The starting design was a 94-residue minibinder that lay against its target, a YCII-related domain-containing protein from Bacillales, using its first helix and two of its strands.

Target sequence: MEQLEFLAIGKAKRENWLATMTPEEKAIMGKHLEYVRQMYAEGKVVLSGPCLDGAYGIIIYKAESAEDAQKFFENDPAVQTGVMDVELHPFKVGVMEGR

Starting binder: SKSEEELVELLKQDLLEIFLILGVPDLLSPGEKENYEETVEKIARAAVRKIRETGKVEVVVSKSVFSRIAKIKMLYEMTPAGEIQGVKLTVELN

Predicted starting complex, target first:
């Protein structure tokens, strides 16, 4: 089964967002983290994590098609609620430790 | 108005949520994992006592608290309504 790779990017919409999250934003981020962990457990995520300086966070999805990757992306609570400025791009892992 | 214990619980939960997003639990040694929430509660309690006195506190978590953590600084302020509000987060890498 051949897999394609996709880069999802999420950027904060305001300065100091992590420090100033509302209760609603915290709840959304909790659901987002649960979603990403479940997708990883299902073999649909290569890696994910935040920039520690708050610039953005990323998810590298793997999917059989762009249509599937778009569904994975759109099912993320952070995307659905618009809490972050988000993008999805076709991507290719060029170098990765253990490959 | 909120009691000291109520403020400690709210601040503890805020710190735990931020640390979860930053991946802190994945960086803890076995001993640190065992005491993680108790350690964060102690940090929160000290911060609540400070912010009630001065209106501001900077929480600093570094290698002296968790051995693998880059320095995390979290600035909190007390609002006029008596709520603790996050203001700024800084992560310093070495």
């Amino acid at each position: 089964m051949e897999q394609l790779e996709f880069l999802a990017i999420g950027k904060a919409k305001r300065e100091n967002w992590l420090a100033t999250m509302t209760p609603e934003e915290k709840a959304i981020m909790g659901k987002h983290l649960e979603y990403v962990r479940q997708m990883y457990a299902e073999g649909k995520v290569v890696l994910s994590g935040p920039c520690l300086d708050g610039a953005y966070g990323i998810i590298i999805y793997k999917a059989e098609s762009a249509e599937d990757a778009q569904k994975f992306f759109e099912n993320d609570p952070a995307v659905q609620t618009g809490v972050m400025d988000v993008e999805l791009h076709p991507f290719k892992v060029g170098v990765m430790e253990g490959r | 108005s909120k009691s000291e214990e109520e403020l400690v619980e709210l601040l503890k939960q805020d710190l735990l949520e931020i640390f979860l997003i930053l991946g802190v639990p994945d960086l803890l040694s076995p001993g640190e994992k065992e005491n993680y929430e108790e350690t964060v509660e102690k940090i929160a309690r000290a911060a609540v006592r400070k912010i009630r006195e001065t209106g501001k506190v900077e929480v600093v978590v570094s290698k002296s608290v968790f051995s693998r953590i880059a320095k995390i600084k979290m600035l909190y302020e007390m609002t006029p309504a008596g709520e603790i509000q996050g203001v700024k987060l800084t992560v310093e890498l070495n």

Along the binder's helix, Asp14 formed a salt bridge with target Lys26, and Glu17 rested against the same lysine. Binder Leu20 met target Leu33, while binder Ile21 nestled among the target's Leu18, Met21 and Met29. From the binder's strands, Met74 reached target Ala19 and Val91 reached target Leu52.

All the structures and binding outcomes here were computed, not measured. We compare each mutant with the template, meaning the best design up to that point, and every replacement was made in the binder.

## Serine at position 56

With serine in place of Lys56, predicted binding was unchanged. Neither side chain held a steady contact with the target from this spot on the first strand. Elsewhere, binder Glu17 gained a salt bridge to target Lys26 and binder Leu22 met target Leu18, without a net benefit. The template stayed as it was.

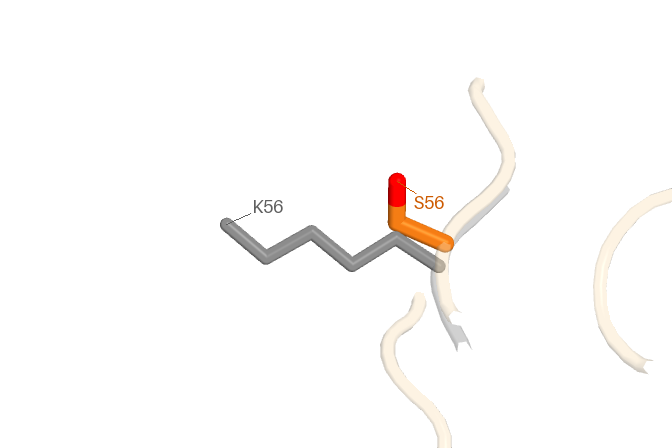
Serine (orange) in place of Lys56 (gray), with no target residue, blue in other close-ups, near enough to draw. These views use one predicted model apiece and draw its polar contacts as dashes; the text counts only contacts that most of the models share.

## Tryptophan at position 91

Tryptophan in place of Val91 was expected neither to help nor to hurt. From the third strand, both residues leaned on target Leu52. The much larger ring found no additional partner, which may be why it added nothing, and valine stayed.

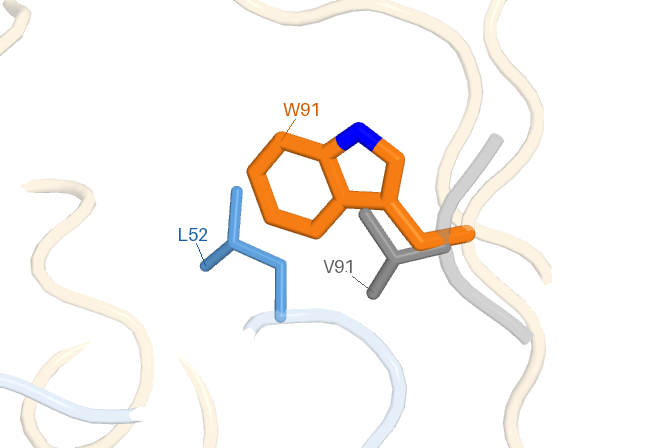
Tryptophan in place of Val91, beside target Leu52.

## Leucine at position 74

Leucine in place of Met74 left the modelled interaction about as strong as before. It kept this second-strand position against target Ala19, suggesting that either nonpolar side chain could cover alanine's methyl group. Binder Glu17 also gained a salt bridge to target Lys26, but the replacement was not kept.

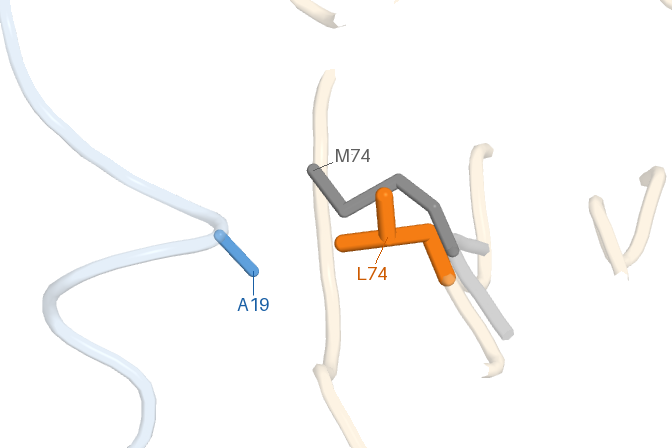
Leucine in place of Met74, beside target Ala19.

## Tyrosine at position 18

Tyrosine in place of Ile18 was predicted to weaken binding. The isoleucine, on the first helix, had only grazed target Leu18 and Met21. Such light contact need not mean spare room, and a bulky ring may not have fitted. The mutant could not be placed reliably, so that remains an inference. Isoleucine was retained.

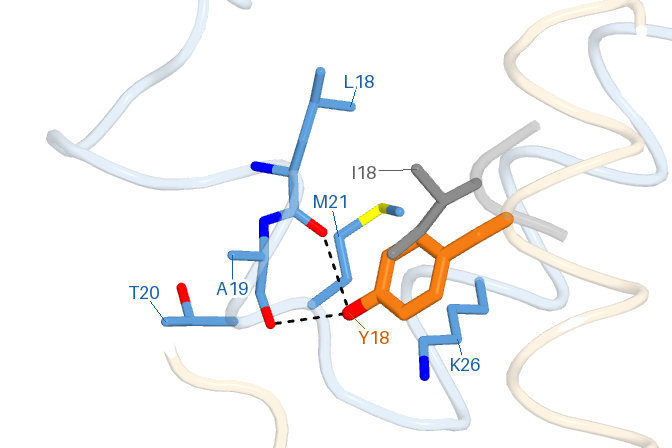
Tyrosine in place of Ile18, with target Leu18, Ala19, Thr20, Met21 and Lys26.

## Proline at position 70

Proline in place of Ala70 was predicted to strengthen binding. Alanine had made no lasting contact from this loop, whereas proline settled against target Leu52, which binder Leu22 now reached as well. The ring plausibly offered that leucine more nonpolar surface, and by restricting the backbone it may also have steadied the loop. This mutant became the template.

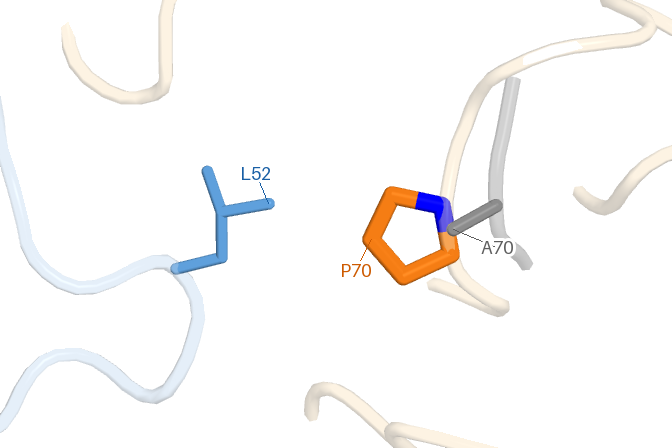
Proline in place of Ala70, beside target Leu52.

## Serine at position 21

With serine in place of Ile21, predicted binding was sharply reduced. Isoleucine had reached from the helix into the hydrophobic cluster of target Leu18, Met21 and Met29, and the mutant had no dependable bound arrangement. A small, polar serine probably could not fill that space or shield it from water. The template kept isoleucine.

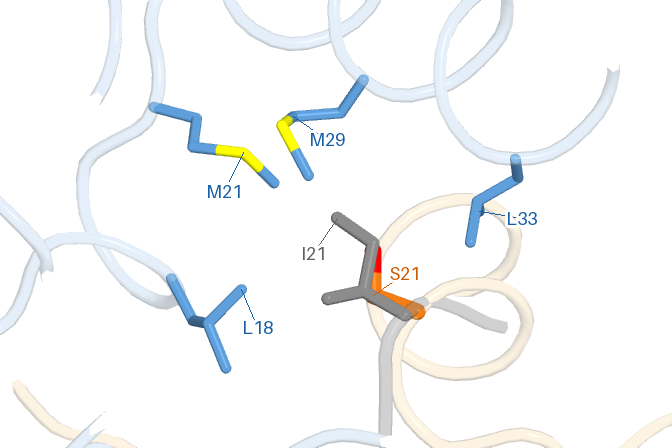
Serine in place of Ile21, with target Leu18, Met21, Met29 and Leu33.

## Methionine at position 89

Methionine in place of Leu89 made no real difference to predicted binding. It preserved the third strand's contact with target Leu18 and added a backbone hydrogen bond to target Asn16, while binder Leu27 met target Leu52. So extra contacts in a model do not guarantee a better prediction, and leucine stayed.

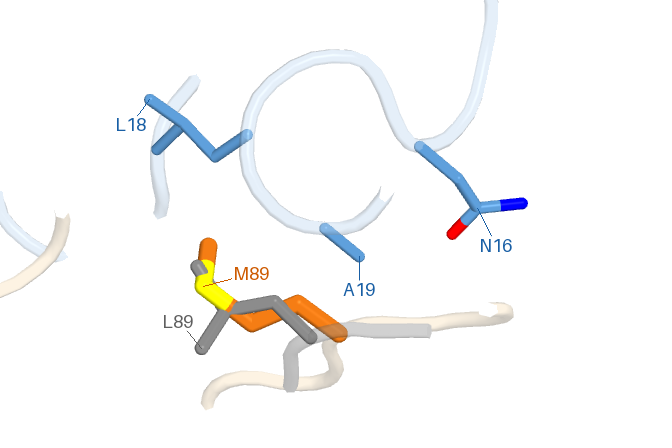
Methionine in place of Leu89, with target Asn16, Leu18 and Ala19.

## Proline at position 86

The modelled interaction got much weaker with proline in place of Gly86. This third-strand glycine had just brushed target Ala19 and Thr20, and the mutant's position on the target was uncertain. Proline adds bulk and removes a backbone hydrogen-bond donor, so it may have crowded the target or distorted the strand. It was set aside.

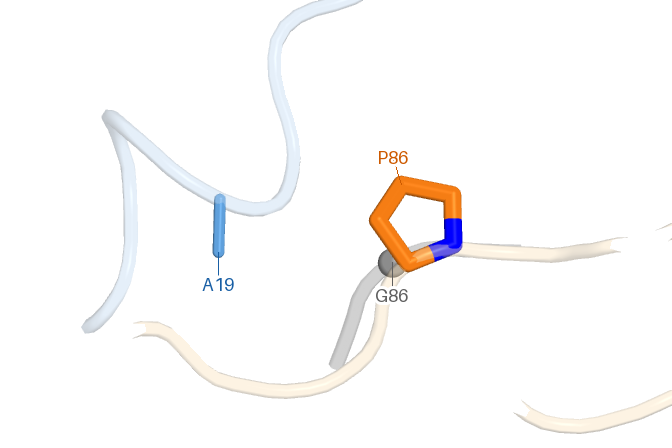
Proline in place of Gly86, beside target Ala19.

## Methionine at position 22

Methionine in place of Leu22 was expected to help. On the first helix, leucine had touched target Leu18 and Leu52, and methionine kept only the former. Binder Leu27 picked up target Leu52, while binder Ile21 and Leu89 lost touch with target Leu18. A flexible, unbranched chain may have let this patch settle more comfortably, though the contacts alone do not explain the gain. Met22 joined Pro70 in the template.

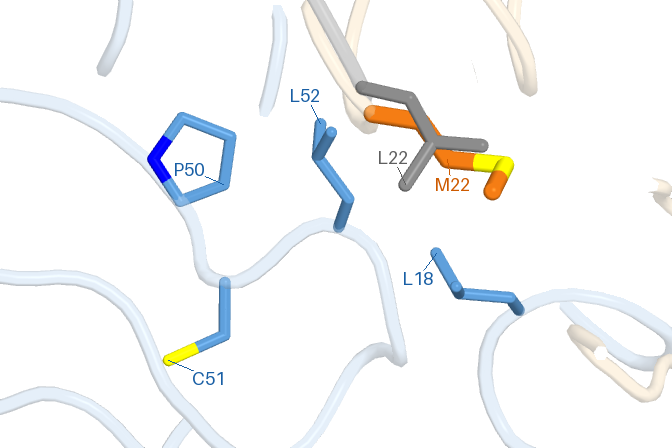
Methionine in place of Leu22, with target Leu18, Pro50, Cys51 and Leu52.

## Tryptophan at position 14

Tryptophan in place of Asp14 was predicted to weaken binding greatly. The helix's salt bridge from this position to target Lys26 gave way to a glancing touch, and binder Met74 lost target Ala19. A large neutral ring cannot supply the negative charge that complements lysine, and its bulk probably added to the cost. Aspartate stayed.

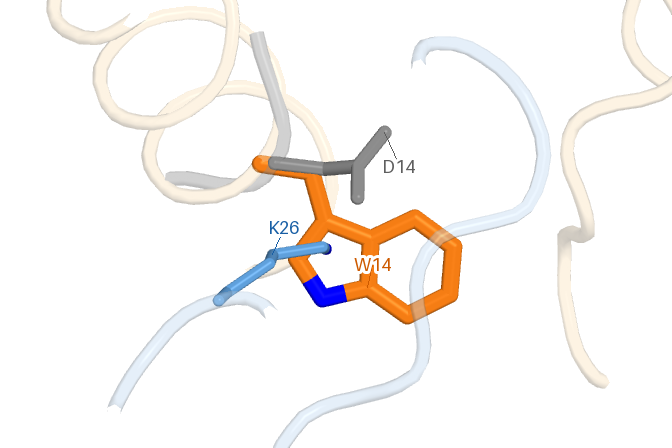
Tryptophan in place of Asp14, beside target Lys26.

## Threonine at position 14

With threonine in place of Asp14, predicted binding was reduced. Threonine could hydrogen-bond to target Lys26, but a neutral hydroxyl was apparently a poor substitute for a charged carboxylate. Binder Met74 again parted from target Ala19, and the template was left alone.

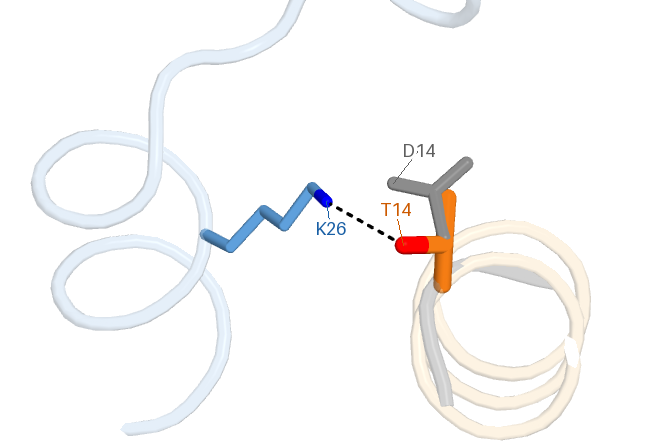
Threonine in place of Asp14, beside target Lys26.

## Alanine at position 86

Alanine in place of Gly86 was expected to hurt. It pressed more fully on target Ala19 than glycine had, but binder Met74 lost that same residue and binder Lys88 lost target Asn16. Even a methyl group may have held the strands away from the target, which would fit the larger penalty for proline. Glycine remained.

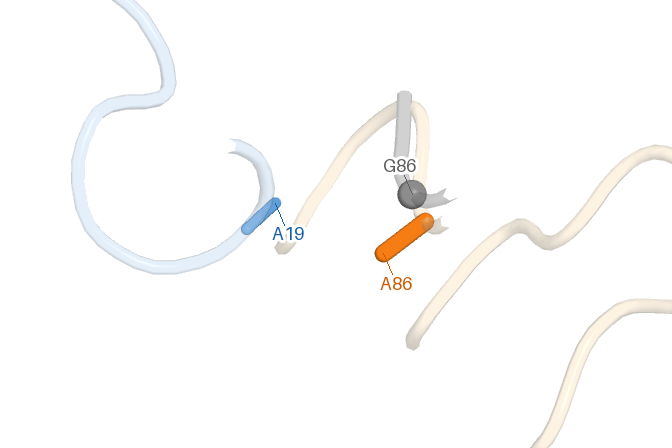
Alanine in place of Gly86, beside target Ala19.

## Leucine at position 23

Predicted binding was unchanged by leucine in place of Gly23. In the loop after the first helix, glycine had skimmed target Pro50, and leucine made fuller contact with it. Perhaps that gain was offset by giving up glycine's backbone freedom. The replacement was not carried forward.

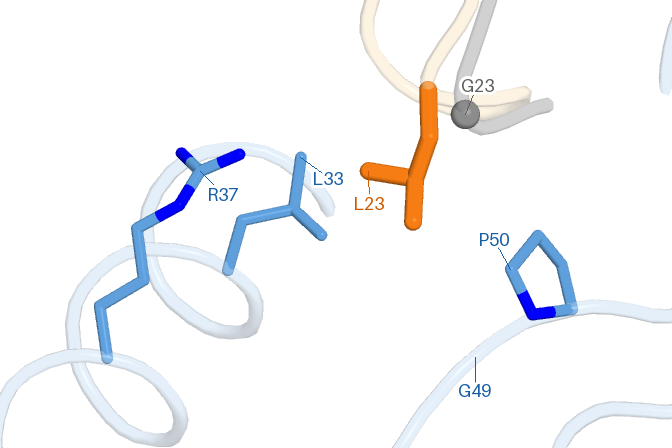
Leucine in place of Gly23, with target Leu33, Arg37, Gly49 and Pro50.

## Leucine at position 74, revisited

Leucine in place of Met74, now in the template carrying Pro70 and Met22, again left predicted binding about the same. Either side chain covered target Ala19. Binder Ile21 regained target Leu18 to no evident advantage, so methionine stayed.

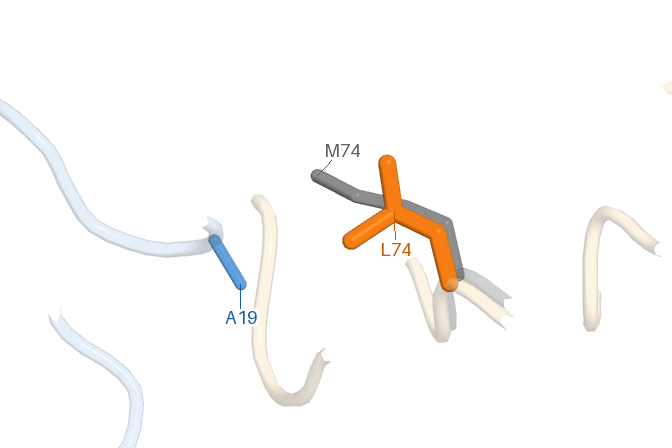
Leucine in place of Met74, next to target Ala19.

## Serine at position 14

Serine in place of Asp14 made the modelled interaction weaker. Like threonine, it traded the salt bridge to target Lys26 for a hydrogen bond, and binder Met74 lost target Ala19. Because serine is small, the missing charge seems a likelier cause than crowding. The template kept aspartate.

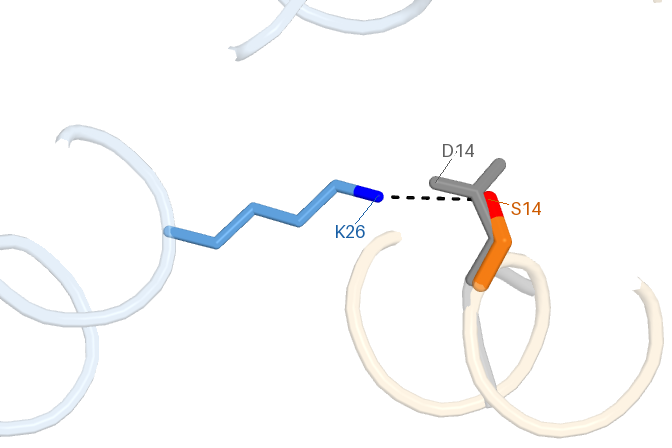
Serine in place of Asp14, beside target Lys26.

## Phenylalanine at position 91

Phenylalanine in place of Val91 was predicted to weaken binding. In this template valine lay against target Asp53, while the ring spread across target Leu52, Asp53 and Gly54. The wider contact does not account for the loss, and size alone is a doubtful explanation, since tryptophan had been tolerated in the starting design. Valine was kept.

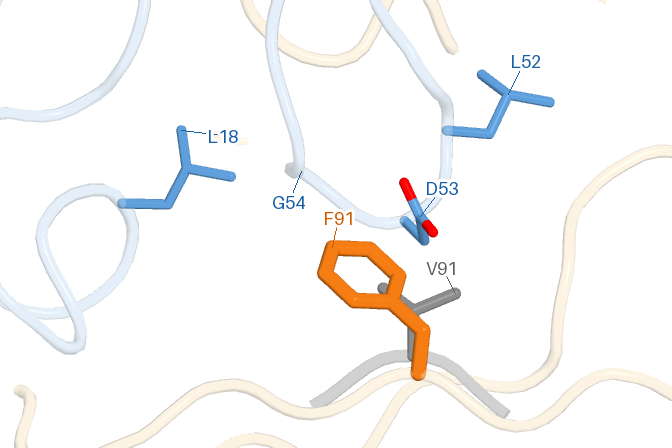
Phenylalanine in place of Val91, with target Leu18, Leu52, Asp53 and Gly54.

## Tryptophan at position 21

Tryptophan in place of Ile21 was expected to hurt badly. Isoleucine had been touching target Met21 and Met29; tryptophan lost the former, kept the latter and reached target Trp17 and Leu18. Taken with the serine mutant, this suggests a site that needed a particular size and shape as well as hydrophobicity. Isoleucine stayed.

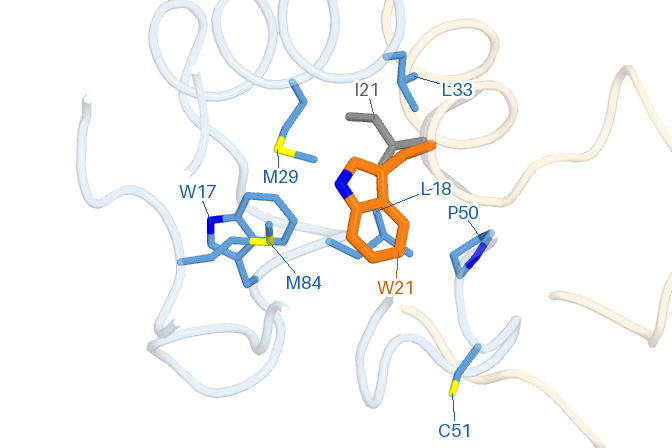
Tryptophan in place of Ile21, with target Trp17, Leu18, Met29, Leu33, Pro50, Cys51 and Met84.

## Glutamate at position 14

With glutamate in place of Asp14, the modelled interaction got weaker. Here the charge and the salt bridge to target Lys26 both survived, yet binder Met74 lost target Ala19, as with the other replacements at this position. Reach therefore seemed to matter too, with one extra methylene perhaps shifting how the binder sat. Aspartate remained.

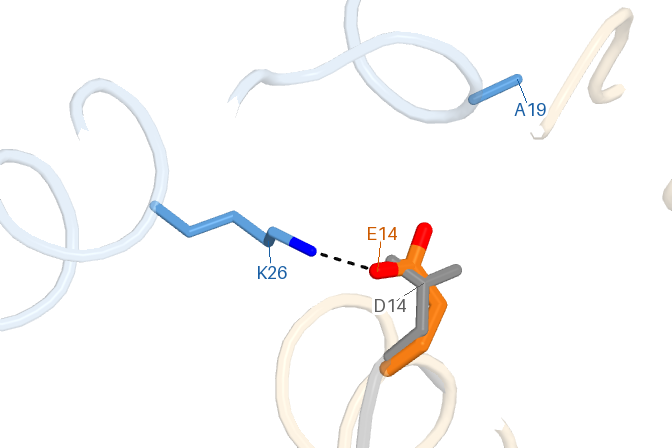
Glutamate in place of Asp14, with target Ala19 and Lys26.

## Aspartate at position 17

Aspartate in place of Glu17 improved predicted binding. Both acids lay against target Lys26 and formed a salt bridge with it, but in the mutant, binder Ile21 also recovered target Leu18. The shorter side chain may have held the lysine while letting the helix seat better on the hydrophobic patch. This replacement was kept.

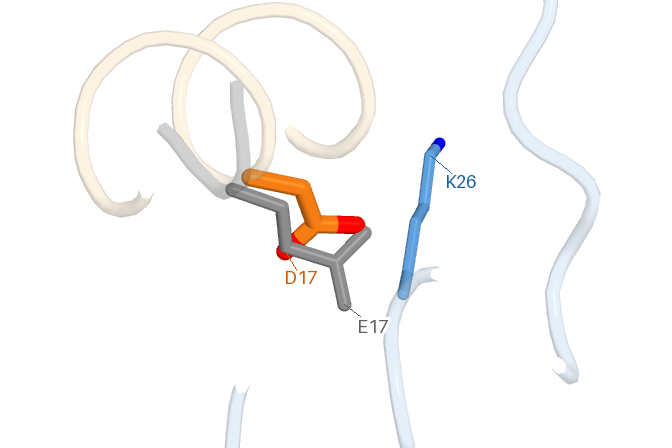
Aspartate in place of Glu17, beside target Lys26.

## What the predictions favored

The best design overall carried aspartate in place of Glu17, methionine in place of Leu22 and proline in place of Ala70. Its predicted binding was far better than that of the starting design, and its interface was modelled with confidence.

Best design: SKSEEELVELLKQDLLDIFLIMGVPDLLSPGEKENYEETVEKIARAAVRKIRETGKVEVVVSKSVFSRIPKIKMLYEMTPAGEIQGVKLTVELN

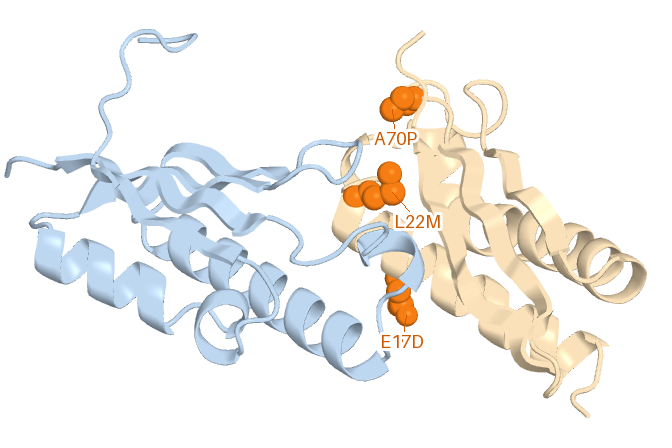
The whole complex, with the target pale blue, the binder pale orange and the binder's Asp17, Met22 and Pro70 side chains as orange spheres.

So what did this target want from a binder? At target Lys26, the predictions favored short acidic side chains, with aspartate at binder positions 14 and 17. Against the target's Leu18, Met21, Met29 and Leu33, they favored a helix face of medium-sized nonpolar residues: binder Ile18, Leu20, Met22 and especially Ile21.

Around that core, they favored proline at binder position 70, which shared target Leu52 with binder Leu27. On the binder's strands, either methionine or leucine served at 74 against target Ala19, glycine was preferred at 86, and Lys88 and Val91 rested on target Asn16 and Asp53, respectively.

On the binder, the predictions argued against removing or lengthening the acid at 14, putting a small polar or very bulky residue at 21, adding a side chain at 86, and using tyrosine at 18 or phenylalanine at 91. Matching charge, length and shape served better in these models than simply touching more of the target.